# Mutating a nanobody against a nematode SUMO

The most distinctive residue of this site is an isoleucine, a greasy side chain on a β-strand flanked by acidic residues. It belongs to the target, the small ubiquitin-related modifier (SUMO) of Onchocercidae, and the binder was a nanobody. All structures and binding effects described here were predicted by computation, and none was measured in a laboratory.

Target sequence: MADQSQASCKTTGNNNTATGPAPASSSEYIKLRVVGQDSNEVHFRVKFGTSMGKLKKSYADRMGVDVGSLRFLFDGRRINDEDTPKTLEIEEDDIIEVSEFHVDSKAQLFL

Starting nanobody: QVQLVESGGGLVQPGGSLRLSCAASGSSIAGHTVGWYRQAPGEQRESVASMSADGDTDYADSVKGRFTISRDNAKNTVALQMNSLKPEDTAVYYCHAYQIGRKSYDFYWGQGTQVTVSS

Co-folded model of the target and the binder:
């Protein structure tokens, strides 16, 4: 089967790729939106098995800060390094909140 | 949409107290995380205190034990009680409210109120 290349040198919203199938855009990857307290968004494409510790480290490196100075929450709960999008039941375009306060989990407040 | 308006700032002596208030209008902020930020001249804006919709609070280390955030959902207001004030607490104080859901968020800021701690 002949592969139809749609390369362009530059486009609005497109990469200048000559080859169409981007495996990174397969159903195996999801987009996550990391939103800071200043409403800035950083987007990540991750696999369902990706360690959230990798996401946290990557975000901190991009921001030029220590990962230990950040708190990441999903659906109100603190994200641990061993969590994955699968174990957190994260879906496409779900938002992860990040803040600079070192706030402990509130799990001990269950009643 | 929500509009936030702060009040209660002013000049106070070191060791004194002030109570800041923030009135929200447009719609309820009961489901929002609310907080107070401050910015001194030449400094970055910094978080001072926050309270989640569930009532969990967090404070900057520099104000712990001196400042208390509270909210009154029936009046749609947020307050910051500031005790044992120090010259380094001098800043413009901003009310902040945000809600981050799984797919969308909103963020609101007040215009700020000046607090000056000086002898």
């Amino acid at each position: 089967m002949a592969d139809q290349s749609q390369a362009s040198c530059k486009t609005t919203g497109n990469n200048n790729t000559a080859t169409g199938p981007a495996p990174a855009s397969s159903s195996e990857y999801i987009k996550l939106r990391v939103v800071g307290q200043d409403s800035n968004e950083v987007h990540f494409r991750v696999k369902f098995g990706t360690s959230m510790g990798k996401l946290k480290k990557s975000y901190a490196d991009r921001m030029g800060v220590d990962v230990g100075s950040l708190r990441f929450l999903f659906d109100g709960r603190r994200i641990n390094d061993e969590d994955t999008p699968k174990t957190l039941e994260i879906e496409e375009d779900d938002i992860i909140e990040v803040s600079e306060f070192h706030v402990d989990s509130k799990a001990q407040l269950f009643l | 949409q929500v509009q936030l308006v702060e009040s209660g700032g002013g000049l106070v002596q070191p060791g004194g107290s002030l109570r800041l208030s923030c009135a929200a209008s447009g719609s309820s902020i009961a489901g929002h995380t609310v907080g107070w930020y401050r910015q001194a001249p030449g400094e970055q804006r910094e978080s001072v205190a926050s309270m989640s919709a569930d009532g969990d609070t967090d404070y900057a280390d520099s104000v712990k034990g001196r400042f208390t955030i509270s909210r009154d959902n029936a009046k749609n207001t947020v307050a910051l009680q500031m005790n044992s004030l120090k010259p380094e607490d001098t800043a413009v104080y901003y009310c902040h409210a945000y809600q981050i859901g799984r797919k969308s968020y909103d963020f609101y800021w007040g215009q700020g109120t000046q607090v000056t701690v000086s002898s």

Numbering is sequential along each chain, with no antibody scheme applied. Initially, the binder's CDR3 made most of the contacts: Ile100 and Tyr105 lay against that isoleucine, Ile95, while Arg102 and Lys103 formed salt bridges to the target's Asp94. Each design was made from, and compared with, the parent sequence, meaning the best one so far.

## 1. Asp58Phe, Lys103Ser and Tyr105Glu

With Asp58Phe in CDR2 and Lys103Ser and Tyr105Glu in CDR3, the design ranked far lower and had no reliable pose. Lys103 had paired with the target's Glu91 and Asp94, and Tyr105 had hydrogen-bonded to its Glu41. Removing a positive charge and adding a negative one near these acids was plausibly costly.

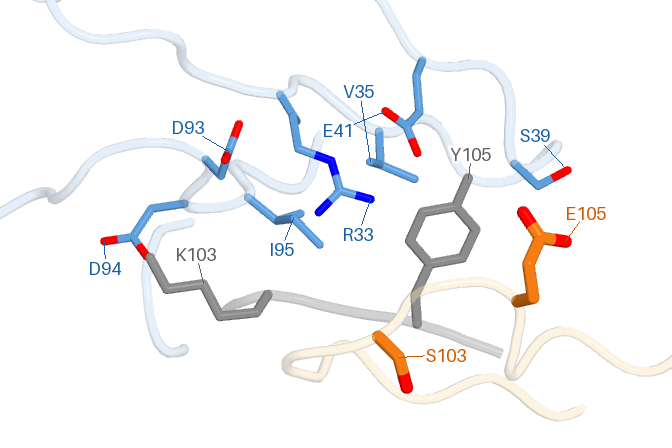
Tyr105Glu and Lys103Ser, laid onto the parent's pose, with old side chains gray, new ones orange and target residues, including Glu41, Asp94 and Ile95, blue. Throughout, dashed lines are the polar contacts of just the one model drawn; a bond that most other predictions lack is treated as absent in the text.

## 2. Tyr105Ala and Phe107His

Tyr105Ala with Phe107His underperformed in silico. Alanine still touched the target's Val35 but lost Glu41 and Ile95. Histidine gained a hydrogen bond to the target's Ser39 while giving up phenylalanine's packing on Val35 and Gln37. Together, the mutations probably left this partly hydrophobic surface less well covered.

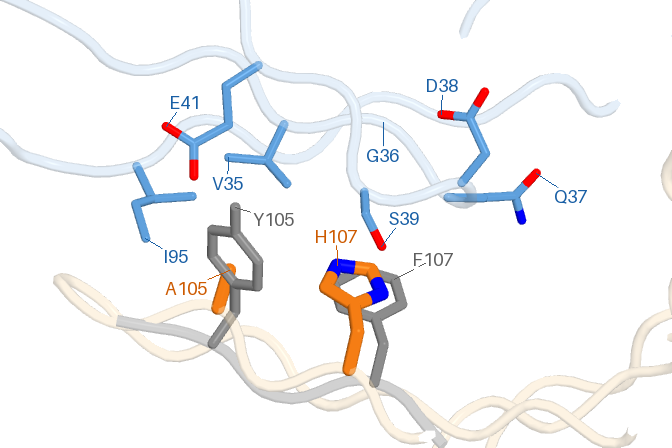
Phe107His and Tyr105Ala with the target's Val35, Gln37, Ser39 and Glu41.

## 3. Ser50Asp and Ser104Gln

Ser50Asp in CDR2 and Ser104Gln in CDR3 left predicted binding essentially unchanged, so neither was kept. Aspartate added a hydrogen bond to the target's Gln37, while glutamine, like serine, only grazed its Ile95. An exposed hydrogen bond may merely replace one to water.

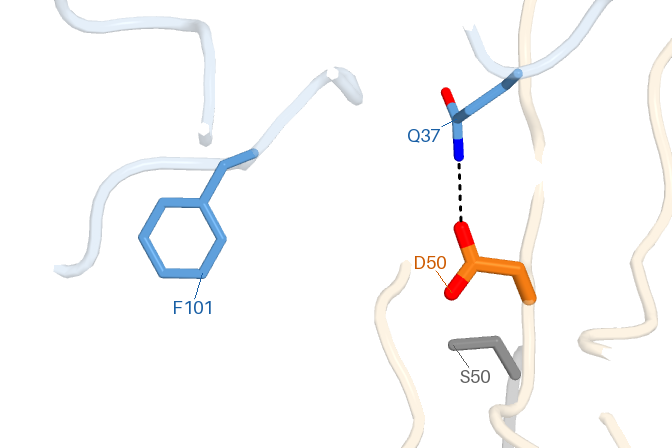
Ser50Asp with the target's Gln37 and Phe101.

## 4. Gly101Tyr

Gly101Tyr in CDR3 ranked higher and entered the parent sequence. Both residues only brushed the target's Ile95, so direct contact did not explain the gain. Replacing glycine may have stiffened the loop, and elsewhere the binder's Asp58 gained a hydrogen bond to the target's His102.

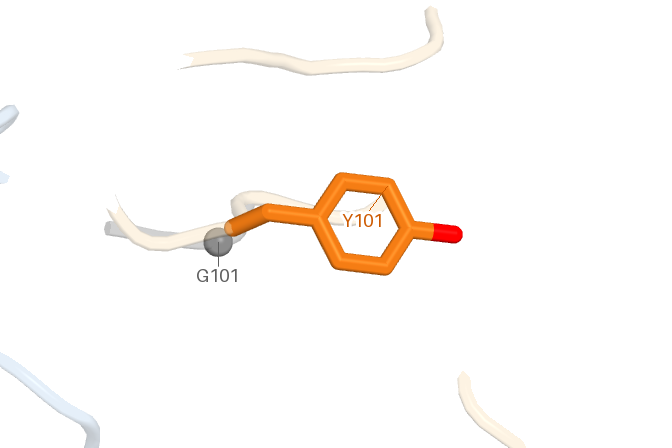
Gly101Tyr, with no target residue close enough to be drawn.

## 5. Gly31His and Tyr105Ala

Pairing Gly31His in CDR1 with Tyr105Ala improved predicted binding, and both were carried forward. Position 31 had no lasting target contact before or after, and alanine surrendered tyrosine's hold on the target's Val35, Glu41 and Ile95. These contacts did not explain the result, but Tyr105 was evidently dispensable in this background.

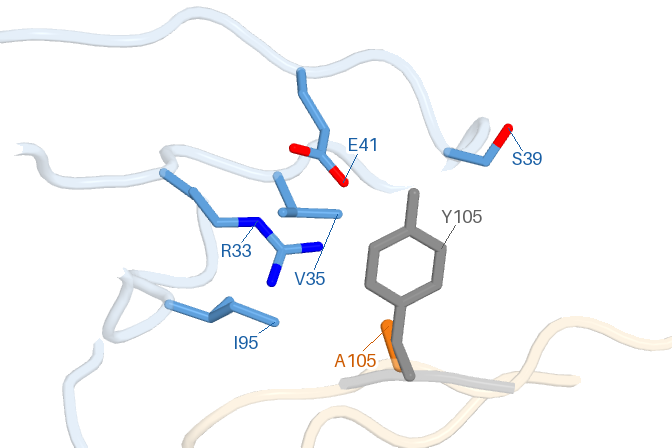
Tyr105Ala with the target's Val35, Glu41 and Ile95.

## 6. Ser52Glu and Asp58Arg

Ser52Glu and Asp58Arg, both in CDR2, ranked about level with the parent and were dropped. Glutamate traded serine's packing on the target's Phe101 for a salt bridge with Arg71. Arginine removed a like-charge approach to the target's Glu100, packing against it without a salt bridge. Gains and losses may have cancelled.

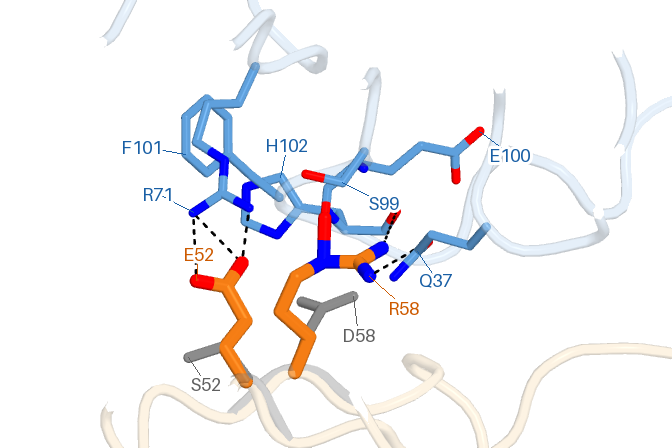
Asp58Arg and Ser52Glu with the target's Arg71, Glu100 and Phe101, the old binder laid onto the new pose.

## 7. Tyr98Gly

Tyr98Gly alone greatly reduced predicted binding. This CDR3 tyrosine had rested on the target's Gln37 and hydrogen-bonded to its Glu97, and glycine did neither. The binder's Asp56 also lost a salt bridge with the target's Arg71, suggesting that the ring had helped seat the wider interface.

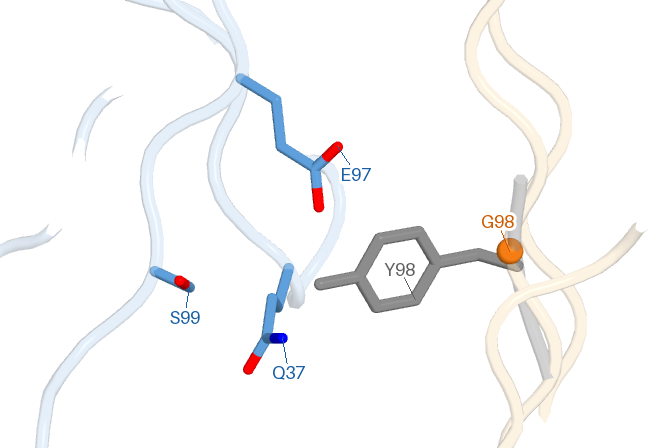
Tyr98Gly with the target's Gln37, Glu97 and Ser99.

## 8. Ser52Asp, Asp58Arg and Gln99Arg

The design carrying Ser52Asp, Asp58Arg and Gln99Arg outperformed the parent in silico and replaced it. Asp52 bridged to the target's Arg71 while retaining contact with Phe101, and Arg58 now formed a salt bridge with the target's Glu100. Aspartate may have fitted better than the longer glutamate of design 6, although Arg99, which made no stable target contact, could also have contributed.

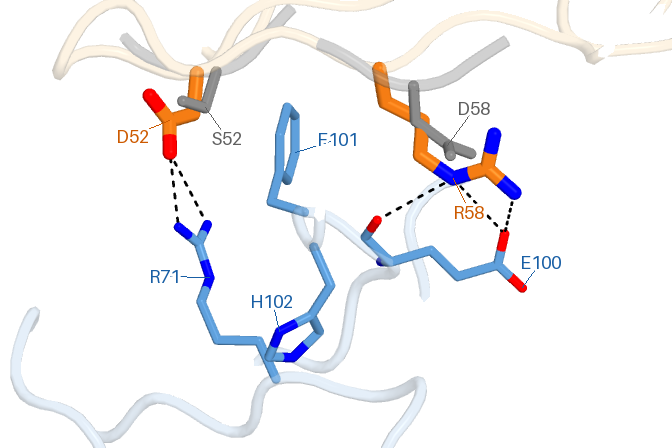
Asp58Arg and Ser52Asp with the target's Arg71, Glu100 and Phe101.

## 9. Tyr98Glu, Ile100Trp and Phe107Leu

Predicted binding fell steeply with Tyr98Glu, Ile100Trp and Phe107Leu, and no dependable pose emerged. Glutamate may have been repelled by the target's Glu97, and tryptophan may have been too bulky where isoleucine had nestled against its Val35, Ile95 and Glu97. Leucine also removed a ring from the target's Val35 and Ser39.

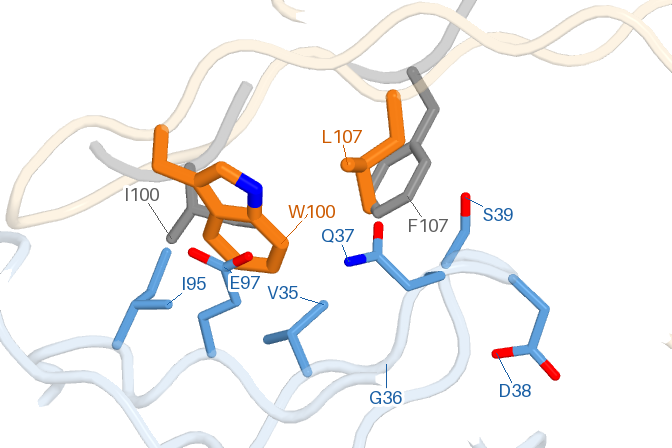
Ile100Trp and Phe107Leu with the target's Val35, Ser39, Ile95 and Glu97.

## 10. Asp56Gln, Tyr98Arg and Ile100Arg

Asp56Gln, Tyr98Arg and Ile100Arg together ranked far lower, with the pose left uncertain. Asp56 had been marginal to the interface, but Tyr98 and Ile100 had packed directly on the target. Despite the nearby acid, an arginine at 100 probably suited the target's hydrophobic Val35 and Ile95 poorly.

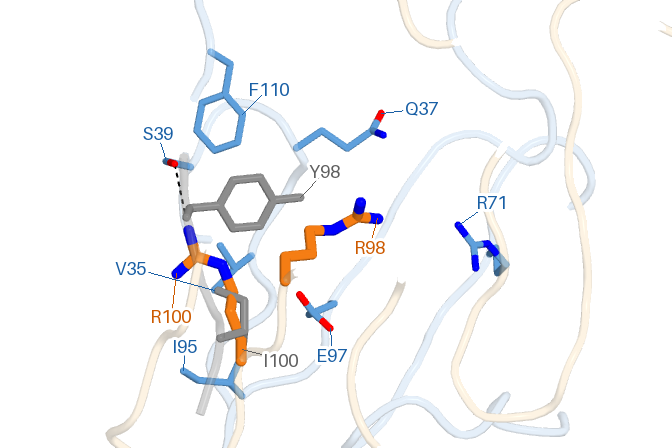
Ile100Arg and Tyr98Arg with the target's Val35, Gln37, Ile95 and Glu97.

## 11. Thr57Lys, Lys103Tyr and Ala105Ile

Combining Thr57Lys, Lys103Tyr and Ala105Ile was expected to hurt binding severely, and the nanobody adopted a different pose. Tyrosine kept a hydrogen bond to the backbone of the target's Glu92 but could not reproduce lysine's salt bridges with Glu91 and Asp94, a likely source of the loss. Ile105 met the target's Phe110, while Lys57 found no consistent partner.

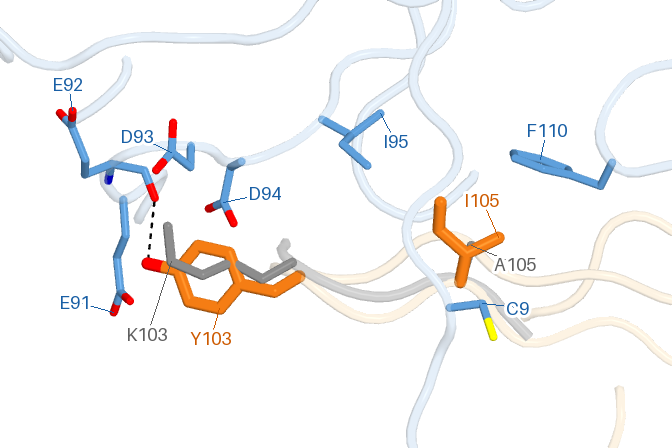
Lys103Tyr and Ala105Ile with the target's Glu91, Asp94 and Phe110, the old binder laid onto the new pose.

## 12. Asp56Phe, Arg58Lys and Phe107Gln

Asp56Phe, Arg58Lys and Phe107Gln underperformed in silico, and the pose shifted. Phe56 settled against the target's Arg71 and Phe101, but Lys58 hydrogen-bonded to its Ser99 and the Glu100 backbone in place of the salt bridge. Gln107 left the target's Val35 and Ser39 for Leu111. The new contacts apparently failed to compensate.

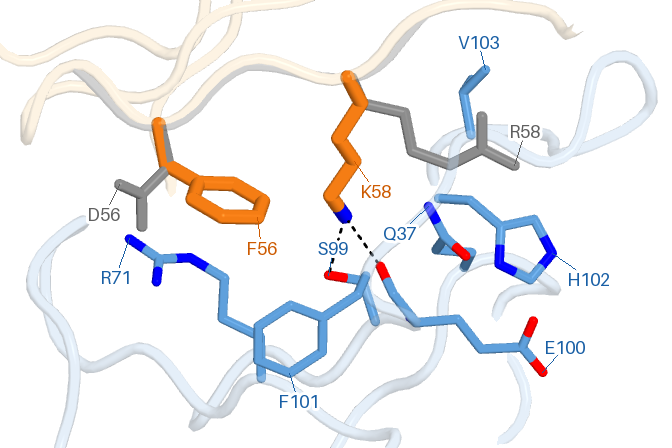
Arg58Lys and Asp56Phe with the target's Arg71, Ser99, Glu100 and Phe101, the old binder laid onto the new pose.

## 13. Asp52Gln and Arg58Tyr

Asp52Gln with Arg58Tyr reduced predicted binding. The salt bridges to the target's Arg71 and Glu100 became hydrogen bonds, and both positions lost contact with its Phe101. Neutral partners seemed to serve this charged patch less well.

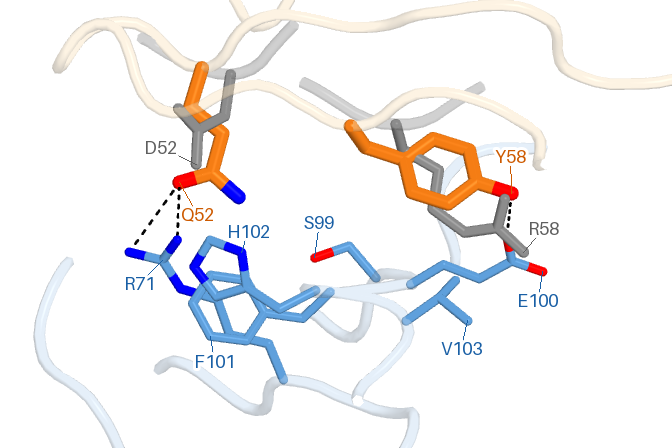
Arg58Tyr and Asp52Gln with the target's Arg71, Glu100 and Phe101.

## 14. Tyr98Gly, Tyr101Thr and Asp106Ser

Tyr98Gly, Tyr101Thr and Asp106Ser, all in CDR3, ranked higher and gave the new parent sequence. Gly98 only grazed the target's Gln37, and positions 101 and 106 stayed marginal or out of contact. The pose shifted, however: the binder's Thr33 and His96 packed on Gln37 and its Ile100 reached the target's Gly36, while CDR2 withdrew from the target's Phe101. Removing the ring, so costly in design 7, may have allowed a closer fit in this altered background.

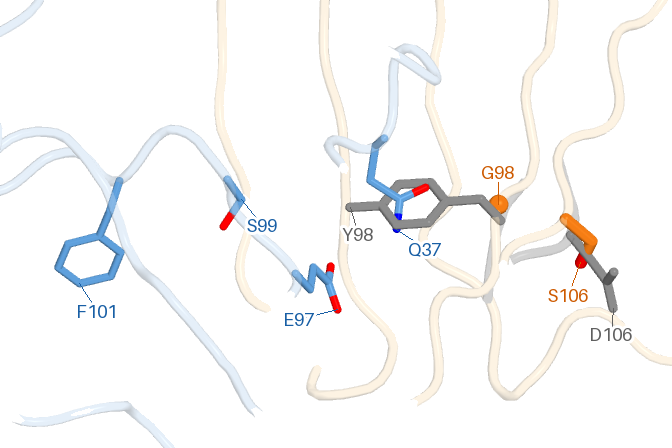
Tyr98Gly and Asp106Ser with the target's Gln37, Glu97 and Phe101.

## 15. Arg58Leu and Lys103His

Arg58Leu and Lys103His were expected to hurt binding. Leucine kept arginine's contact with the target's His102 but lost Glu100. Histidine, shorter than lysine and mostly neutral, gave up the salt bridges to the target's Glu91 and Asp94. Either lost charge could have been responsible.

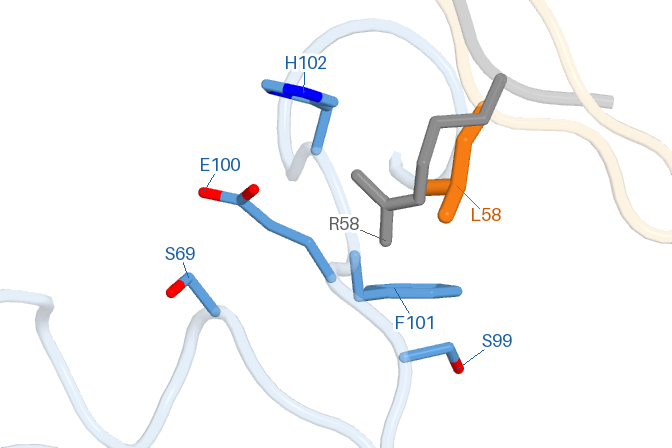
Arg58Leu with the target's Glu100, Phe101 and His102.

## 16. Arg58Ile and His96Tyr

With Arg58Ile and His96Tyr, the design ranked far lower. Isoleucine, like leucine, touched only the target's His102. His96 in CDR3 had packed on the target's Gln37 and hydrogen-bonded to its backbone, whereas tyrosine made no lasting contact. The larger drop than in design 15 hinted that His96 mattered, though it was never changed alone.

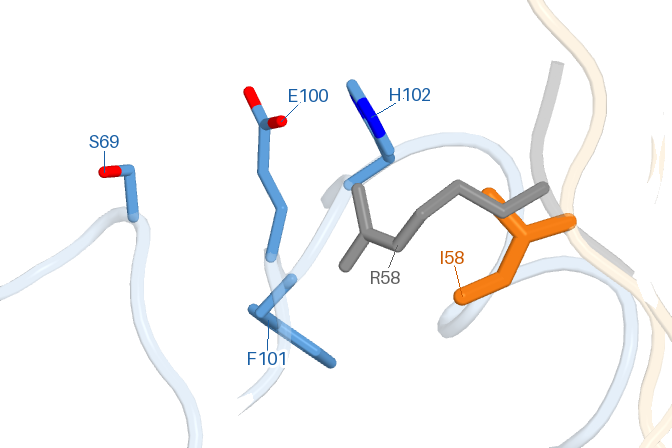
Arg58Ile with the target's Glu100, Phe101 and His102.

## What the predictions favor

Design 14 was the best overall, ranking far above the start with a confidently predicted interface. It carried Gly31His, Ser52Asp, Asp58Arg, Tyr98Gly, Gln99Arg, Gly101Thr, Tyr105Ala and Asp106Ser.

Final nanobody: QVQLVESGGGLVQPGGSLRLSCAASGSSIAHHTVGWYRQAPGEQRESVASMDADGDTRYADSVKGRFTISRDNAKNTVALQMNSLKPEDTAVYYCHAGRITRKSASFYWGQGTQVTVSS

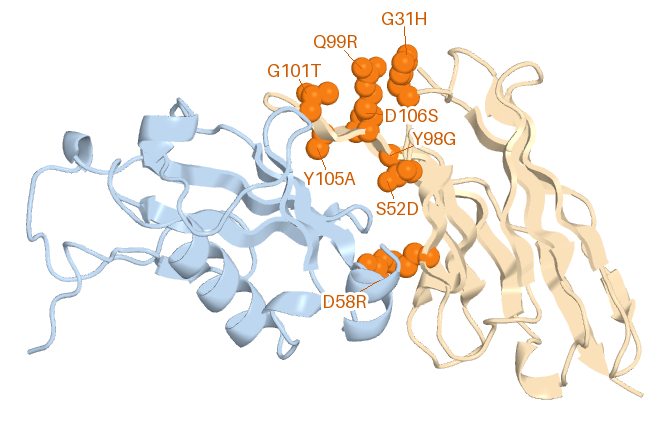
The final complex, with the target pale blue, the binder pale orange and side chains that differ from the start as orange spheres.

The predictions favored hydrophobic side chains, Ile100 and Phe107, over the target's Val35 and Gly36, with the binder's Thr33 and His96 against the neighboring Gln37. They also favored matched charges: Lys103 facing the target's Glu91 and Asp94, Asp52 facing its Arg71, and Arg58 beside its Glu100 and His102. The binder's Arg102, never mutated, bridged to the target's Asp94, packed on Phe74 and paired backbone to backbone with Ile95.

The changes to avoid, judging from combined mutations, were neutral residues at binder positions 52 and 103, replacements for Arg58 or Phe107, bulkier or charged residues at 100, and tyrosine at 96. At 98 and 105, the predictions favored small residues only with certain accompanying mutations, so neither choice should be assumed to transfer to another background.